Researcher: The chemical problem here is a mixed surface. The target offers a greasy patch on its helices, ringed by acidic and basic side chains, beside a strand whose backbone can hydrogen-bond to a partner. A binder has to fill the patch without stranding any charges. The target is the ClpS core domain-containing protein from an uncultured Caudovirales phage, and the binder is a nanobody. Structures and outcomes alike are computed estimates, and only experiments could confirm them.

Target sequence: MPEIETIVEKETETVQNIKEPEKYQVIFVNDNFTPMEFVVEALMAIFHHTKAAAEKIMIDIHEKGKGTAGVFFYEIAEQKALETTHLARSKGHPLNVEIETV
Starting nanobody: QVQLVESGGGLVQAGGSLRLSCAASGSISRIFYMGWYRQAPGKERELVAAILLGGEIDYADSVKGRFTISRDNAKNTVYLQMNSLKPEDTAVYYCNFVTILSRPRKFTLQDYWGKGTPVTVSS

Predicted starting complex, target first:
């Protein structure tokens, strides 16, 4: 009796691959309006980077157009992305945050 | 296409009350965030109140105890009850919804903003 299932068509049962829980990157997307100081603040306060690490990530975001703020299981990545977006909007910044599989 | 429509603004004397509402039209995905912001002439837009996905509520210090945010999930509508209004509350009030959009291997947070409803509190 199959327990693991996506509903299957028919005669031939297909076993879905059981995957380890996926990890997700929380990505900050560069823009011309969000202050660099805010990006460092968010990386330290929400993602718990040291100032030196946050500054390096901020430089990567500025130079490369985006950068990874952290890697988490989905539920935590979602929470961090929301906290960042809320903080940014509360200070009037349009910072875009994405969540992407590793 | 999602449109946010605010209503309930207007002119009121200090000490009075207003109730703002904001409804989303169209199909909208999972809503992370519903909030109210305001912008007075010559000032930057500021947070007034927000409801996050888990029901956590965040108020600006200046409105705590006077304003109450609430939502009706069935109607995708957020409300702001504004009591004990002060001239300093005069502003255009905007609603903001944040949703999550799924793409292959990617999720994007998407903002929607209303056009604003003016509130004037006379002394």
């Amino acid at each position: 009796m199959p327990e693991i299932e996506t509903i299957v068509e028919k005669e031939t049962e297909t076993v879905q691959n059981i995957k380890e829980p996926e990890k997700y990157q929380v990505i900050f997307v560069n823009d011309n309006f969000t202050p660099m100081e805010f990006v460092v603040e968010a990386l330290m306060a929400i993602f718990h980077h040291t100032k030196a690490a946050a500054e390096k990530i901020m430089i990567d975001i500025h130079e490369k157009g985006k950068g990874t703020a952290g890697v988490f299981f989905y539920e935590i990545a979602e929470q961090k992305a929301l906290e960042t977006t809320h903080l940014a909007r509360s200070k009037g910044h349009p910072l875009n945050v994405e969540i992407e599989t590793v | 296409q999602v449109q946010l429509v605010e209503s309930g603004g207007g002119l009121v004397q200090a000490g009075g009350s207003l109730r703002l509402s904001c409804a989303a039209s169209g199909s909208i995905s999972r809503i992370f965030y519903m909030g109210w912001y305001r912008q007075a002439p010559g000032k930057e837009r500021e947070l007034v109140a927000a409801i996050l996905l888990g029901g956590e509520i965040d108020y600006a210090d200046s409105v705590k105890g006077r304003f109450t945010i609430s939502r009706d999930n069935a109607k995708n509508t957020v409300y702001l009850q504004m009591n004990s209004l002060k001239p300093e509350d005069t502003a255009v009030y905007y609603c903001n919804f944040v949703t999550i959009l799924s793409r292959p291997r990617k999720f994007t947070l998407q903002d929607y903003w209303g056009k604003g409803t003016p509130v004037t509190v006379s002394s």

Modeller: Both chains are numbered sequentially, so these are not standard antibody numbers. In the starting model, the nanobody's CDR1 and CDR2 loops face the target's helices, while CDR3 runs along the strand from Val97 to Thr101 and also reaches the helices.

Researcher: The first round is R105Y/F107N/T108A, all in CDR3. Binder Arg105 pairs backbone to backbone with target Thr101. Phe107 does the same with Ile99 and packs against Tyr24, Tyr74 and Ile99, while Thr108 only grazes Val97 and Glu98. Should this variant bind worse than the incumbent?

Modeller: Yes, worse, by prediction. The model finds no pose it can trust, so there are no new contacts to read. Swapping Phe107 for a small polar Asn may cost greasy contact, but three replacements came together and none can be blamed alone. The starting design remains the incumbent.

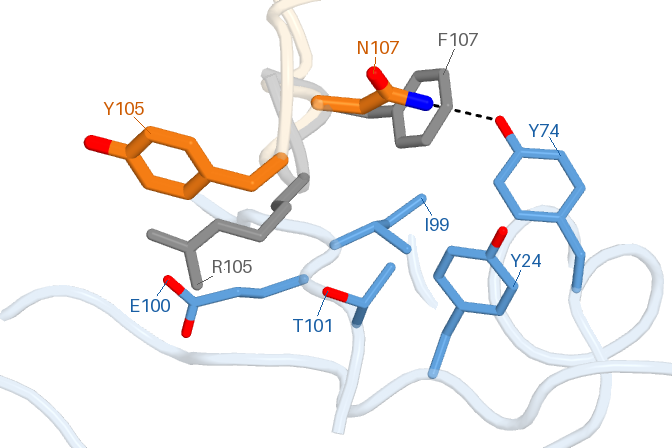
Close-up of F107N and R105Y, with old side chains gray, new ones orange and target residues Tyr24, Tyr74, Ile99, Glu100 and Thr101 blue. In every panel, a dashed line is a polar contact in that particular model; the text goes by what most predictions agree on, which may be fewer bonds.

Researcher: Next is F107G alone, at the same Phe that packs on the target's two tyrosines and Ile99. Does it favour or disfavour binding?

Modeller: It is predicted to disfavour it. Again no reliable pose emerges. Gly has no side chain to fill the space beside Tyr24 and Tyr74, which probably explains the loss. Phe107 stays.

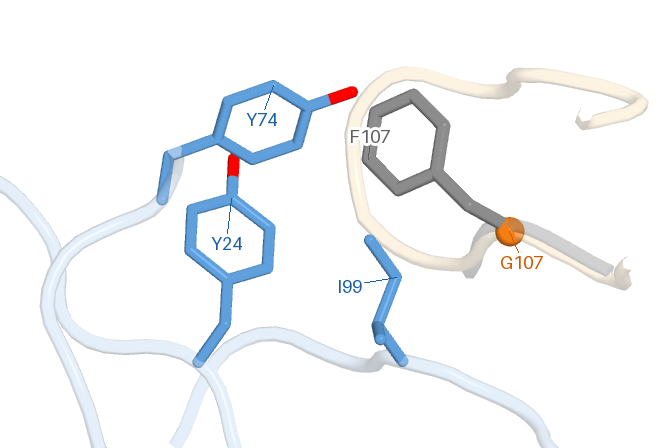
Close-up of F107G beside target residues Tyr24, Tyr74 and Ile99.

Researcher: Say we put R30I into CDR1. Arg30 forms a salt bridge with the target's Glu78. Gain, loss, or no real change?

Modeller: A large predicted loss, with no dependable pose. Ile is uncharged and cannot pair with Glu78, so the acid likely loses its partner. Arg30 is kept.

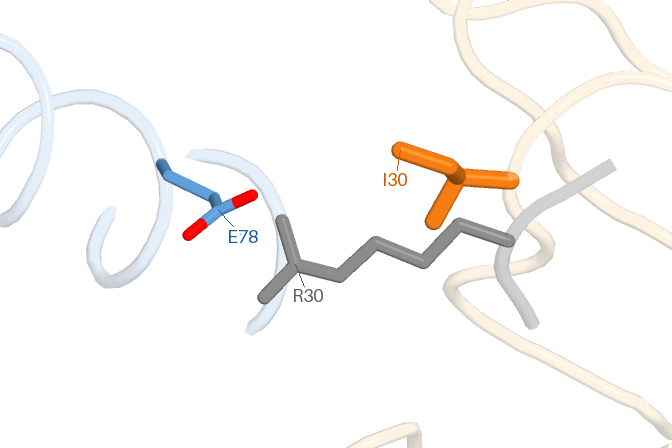
Close-up of R30I facing target residue Glu78.

Researcher: In CDR2, Asp58 hydrogen-bonds to the target's His86 and packs on it. Is the D58S version a better binder than the incumbent?

Modeller: No, it is expected to be a far poorer one, and its placement on the target is too uncertain to interpret. Ser is shorter and carries no charge, so it is probably a weaker partner for His86. Asp58 stays.

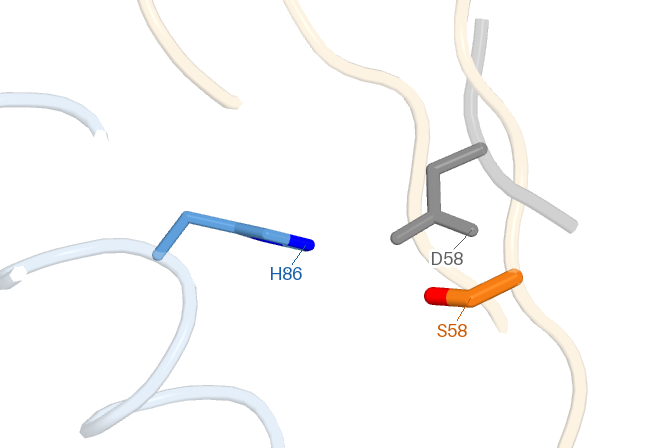
Close-up of D58S next to target residue His86.

Researcher: The next replacement is T108V, by itself. Thr108 makes only slight contact with Val97 and Glu98 on the strand. Should this one bind worse than the incumbent?

Modeller: No, it is predicted to bind better. Val108 itself still only skims Val97 and Glu98. The gains appear beside it: Lys106 now packs on Glu100, and Leu109 pairs backbone to backbone with Val97. A less polar side chain may suit this spot, though the contacts don't prove it. T108V is carried forward.

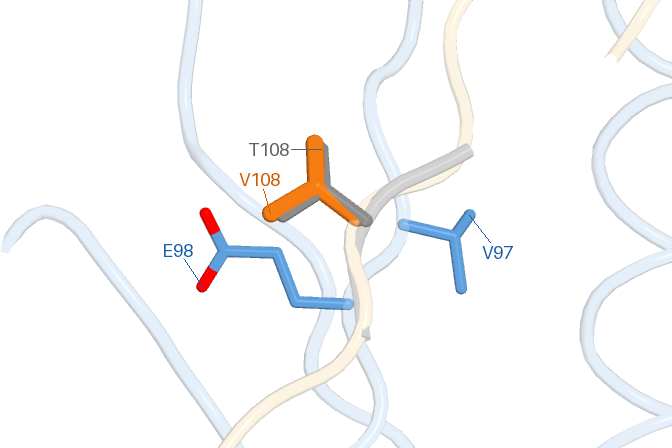
Close-up of T108V near target residues Val97 and Glu98.

Researcher: Now K106F. Lys106 bridges to the target's Glu98 and packs on Glu98 and Glu100, although the target's Lys66, another positive charge, is close by. Does the replacement favour or disfavour binding?

Modeller: It strongly disfavours it, according to the model, which gives no usable pose. Phe escapes the repulsion from Lys66 but leaves two acids without a positive partner, which is the likelier problem. Lys106 remains.

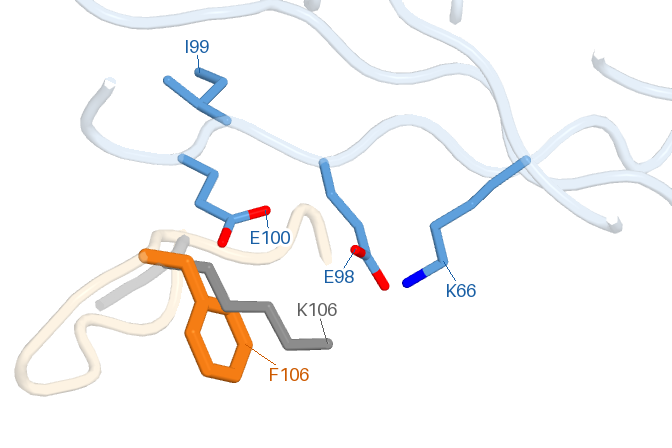
Close-up of K106F among target residues Lys66, Glu98, Ile99 and Glu100.

Researcher: Suppose we introduce D111V near the end of CDR3, where Asp111 forms a salt bridge with the target's Arg89. Gain, loss, or no real change?

Modeller: A large loss is predicted, and the variant's pose can't be relied on. Val has no charge to offer Arg89, so the lost pairing is a reasonable explanation. Asp111 stays.

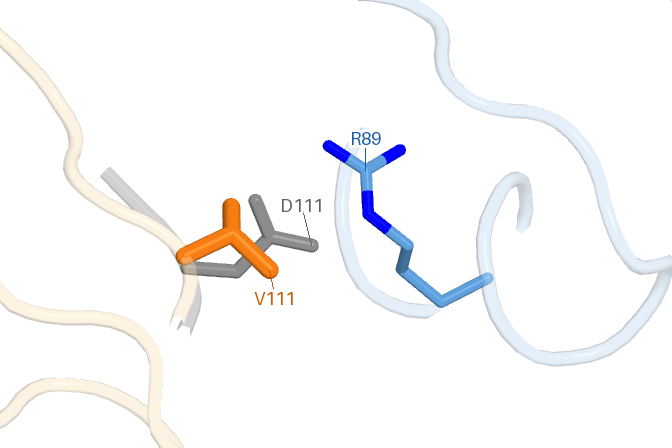
Close-up of D111V and target residue Arg89, with the variant laid onto the earlier design's pose.

Researcher: The following round is Y33H/F107L/L109H. Tyr33 packs on Leu82 and His86 and hydrogen-bonds to His86. Phe107 packs on Tyr74 and Ile99 and keeps its backbone pairing with Ile99. Leu109 packs on Ala81 and pairs through its backbone with Val97. Is this the better binder?

Modeller: No, a far poorer one is expected, without a credible pose. Two of the changes put a polar His where a larger or greasier side chain met the target's helices, which may hurt. The three are not separated, so the fault can't be assigned. None is kept.

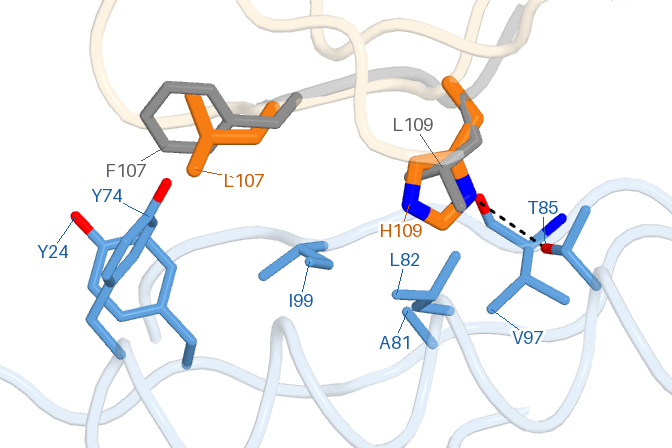
Close-up of L109H and F107L with target residues Tyr24, Tyr74, Ala81, Leu82, Thr85, Val97 and Ile99.

Researcher: E56R is in CDR2, where Glu56 has no lasting contact with the target. Should the variant bind worse than the incumbent?

Modeller: No, better, by prediction. Arg56 lightly touches Glu83 and His86. Exchanging a negative charge for a positive one near Glu83 plausibly helps, even with so little contact. E56R joins T108V in the incumbent.

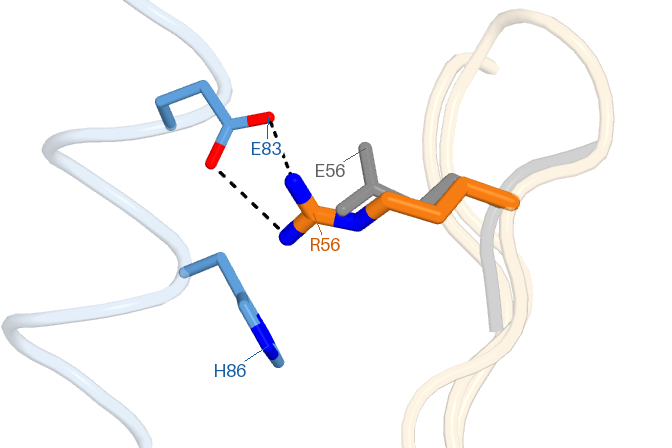
Close-up of E56R near target residues Glu83 and His86.

Researcher: Y33F removes only a hydroxyl from CDR1, but that tyrosine hydrogen-bonds to His86 as well as packing on Leu82 and His86. Does it favour or disfavour binding?

Modeller: It is predicted to favour it. Phe33 packs on Thr85, His86 and Arg89 instead. Elsewhere, the binder's Ile100 and Leu109 lose their packing on Glu78 and Ala81. Perhaps the ring matters more here than the polar group. Y33F is carried forward.

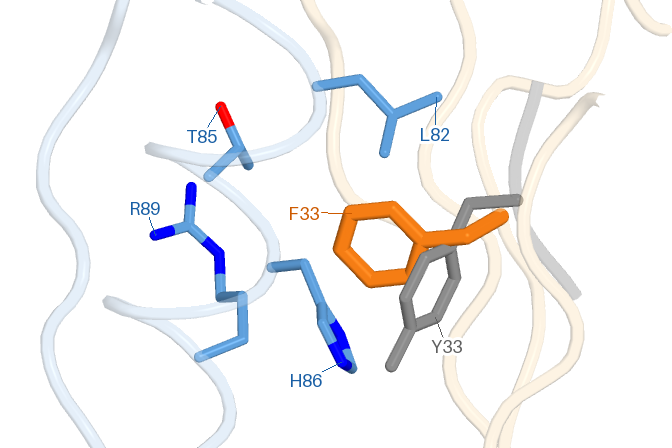
Close-up of Y33F with target residues Leu82, Thr85, His86 and Arg89.

Researcher: Say F32L goes into the neighbouring position. Phe32 packs on Glu78, Ala81 and Leu82. Gain, loss, or no real change?

Modeller: A loss, the model suggests. Leu32 still packs on Glu78 and Leu82 but no longer on Ala81. Phe33 also gives up Thr85, and Arg105 its backbone bond to Thr101, while Val98 and Leu109 gain contacts. The smaller side chain probably fills the patch less well. Phe32 stays for now.

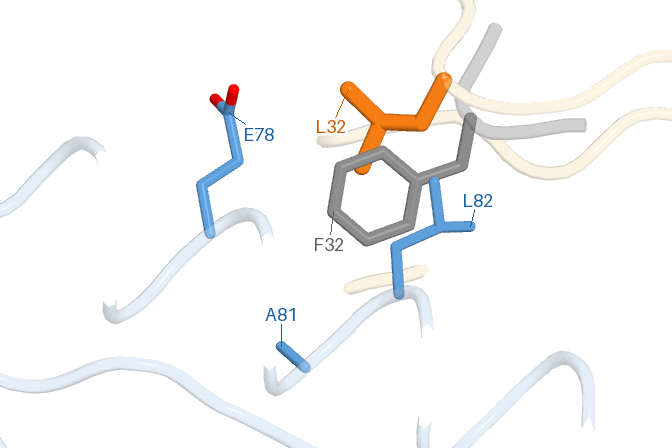
Close-up of F32L against target residues Glu78, Ala81 and Leu82.

Researcher: F32L returns in F32L/F33M/K106R. Phe33 packs on Thr85, His86 and Arg89, and Lys106 bridges to Glu98 while packing on Glu98 and Glu100. Is the triple variant a better binder than the incumbent?

Modeller: Yes, it is predicted to be the better one. Leu32 keeps Glu78 and Leu82, Met33 packs on His86 alone, and Arg106 holds the Glu98 bridge and the Glu100 packing. Tyr37 now hydrogen-bonds to the backbone of Ser90, and Val98 packs on Leu82, though Arg105 loses its backbone bond to Thr101. F32L alone lost, so the benefit must depend on its companions, but which one matters is unresolved. All three are carried forward.

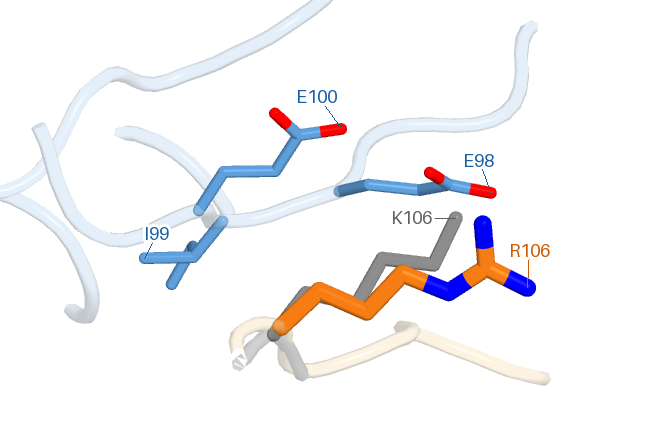
Close-up of K106R with target residues Glu98, Ile99 and Glu100.

Researcher: L53F enlarges a CDR2 side chain that only brushes Glu78 and Leu82. Should it bind worse than the incumbent?

Modeller: No, about the same, as far as the model can tell. Phe53 has no steady contact with the target, and little was at stake there to begin with. Leu53 stays.

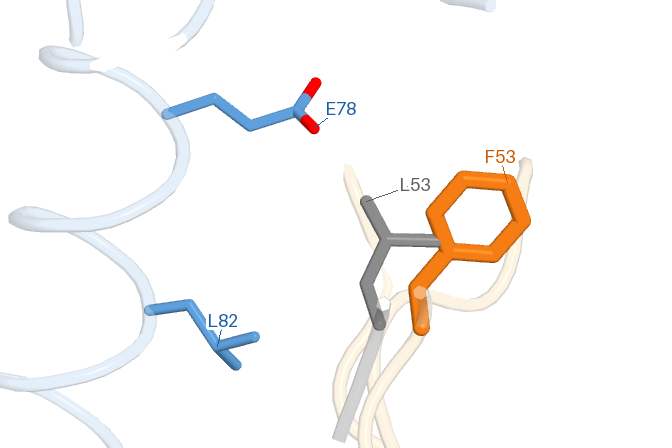
Close-up of L53F near target residues Glu78 and Leu82.

Researcher: Next comes S102R/F107R/V108T in CDR3. Ser102 has no steady contact, Phe107 packs on Tyr24, Tyr74 and Ile99 with its backbone paired to Ile99, and Val108 packs on Glu98. Does the set favour or disfavour binding?

Modeller: It is predicted to disfavour it. Arg102 packs on Tyr74. Arg107 hydrogen-bonds to Tyr24, packs on Tyr74 and keeps the backbone pairing, while Thr108 makes only light contact. Arg106 now sits near Lys66 and no longer packs on Glu100. Added positive charge near Lys66 may contribute, but the three changes can't be told apart. The incumbent is unchanged.

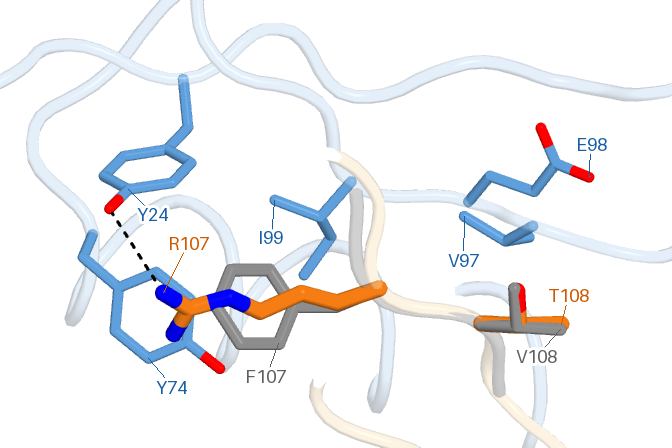
Close-up of F107R and V108T with target residues Tyr24, Tyr74, Val97, Glu98 and Ile99.

Researcher: V108I lengthens the side chain that packs on Glu98. Gain, loss, or no real change?

Modeller: No real change is predicted. Ile108 packs on Glu98 just as Val108 does, and the two are chemically close. Val108 stays.

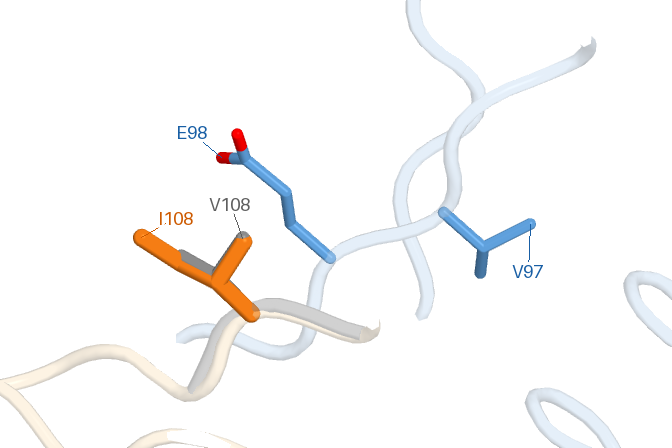
Close-up of V108I beside target residues Val97 and Glu98.

Researcher: F107V keeps a greasy side chain at 107 but shrinks it. Phe107 still packs on Tyr24, Tyr74 and Ile99, with its backbone paired to Ile99. Is the variant a better binder?

Modeller: No, a poorer one, by prediction. Val107 keeps the backbone pairing but loses the packing on all three residues. It is probably too small to reach them. Phe107 stays.

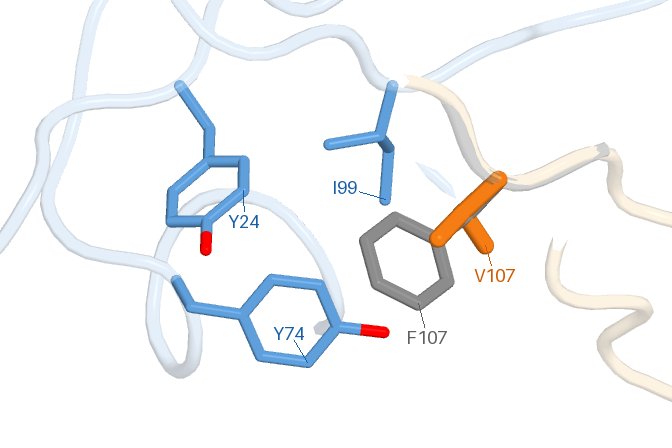
Close-up of F107V with target residues Tyr24, Tyr74 and Ile99.

Researcher: F107M tries a long, flexible side chain at the same place, against the same Phe contacts. Should it bind worse than the incumbent?

Modeller: No, roughly the same is expected. Met107 packs on Tyr74 and Ile99 and keeps the backbone pairing, missing only Tyr24. Its length likely makes up for the missing ring. Being no better, it is not adopted.

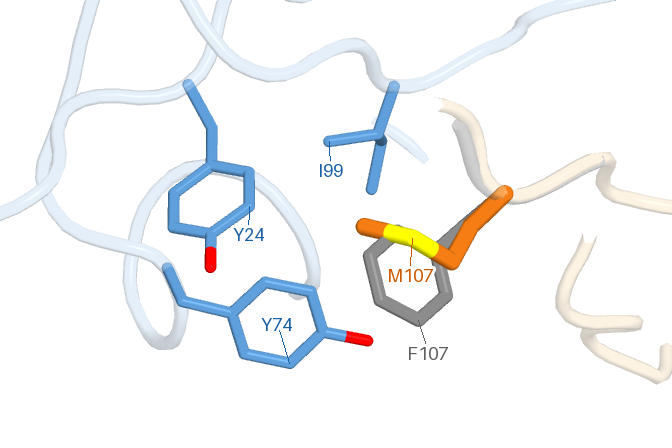
Close-up of F107M with target residues Tyr24, Tyr74 and Ile99.

Researcher: L109N puts an amide where Leu109 packs on Ala81 and pairs through its backbone with Val97. Does it favour or disfavour binding?

Modeller: It strongly disfavours it, the model predicts. Asn109 gains a hydrogen bond to Thr85 and keeps the backbone pairing, but the packing on Ala81 is gone. A polar side chain is probably a poor match for this greasy spot. Leu109 stays.

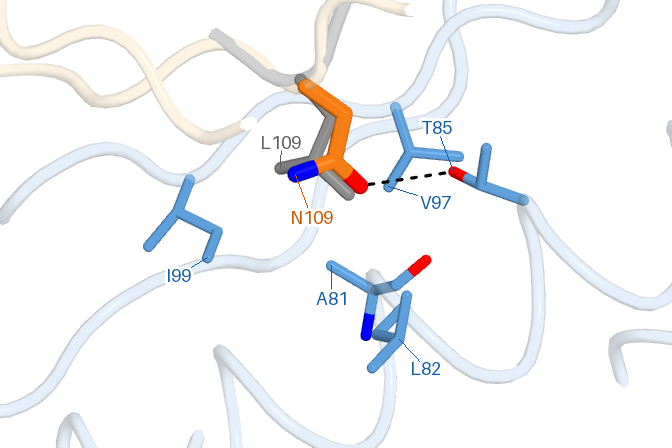
Close-up of L109N with target residues Ala81, Leu82, Thr85, Val97 and Ile99.

Researcher: Which design stands at the end, and what does it teach about this target?

Modeller: The best design is the incumbent from the triple replacement. It carries F32L, Y33M, E56R, K106R and T108V, and is predicted to bind far better than the start.

Final nanobody: QVQLVESGGGLVQAGGSLRLSCAASGSISRILMMGWYRQAPGKERELVAAILLGGRIDYADSVKGRFTISRDNAKNTVYLQMNSLKPEDTAVYYCNFVTILSRPRRFVLQDYWGKGTPVTVSS

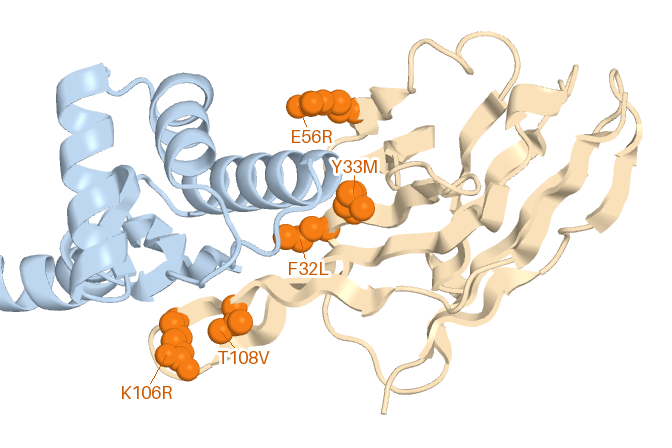
The whole final complex, with the target pale blue, the binder pale orange and the side chains that differ from the start shown as orange spheres.

Modeller: The predictions favor matching charges first. Keep Arg30 for Glu78, Asp58 for His86 and Asp111 for Arg89, since the uncharged substitute tried at each cost a great deal. Position 106 wants a positive side chain facing Glu98 and Glu100: Phe failed badly, while Arg was accepted alongside other changes. Arg at 56, near Glu83, also helps.

Researcher: And the greasy contacts?

Modeller: Position 107 needs a long, greasy side chain against Tyr74 and Ile99. Phe and Met look equivalent, while Val and Gly fall short. Leu109 should stay greasy, as Asn there is very costly. At 108, Val improves on Thr, and Ile matches Val. Position 33 does better with Phe than Tyr, and Met works in combination. Leu at 32 is less certain, because it lost alone and succeeded only with partners. Position 53 seems indifferent to Leu or Phe. Above all, avoid removing a charge that has a partner, or shrinking or polarising the side chains that fill the greasy patch.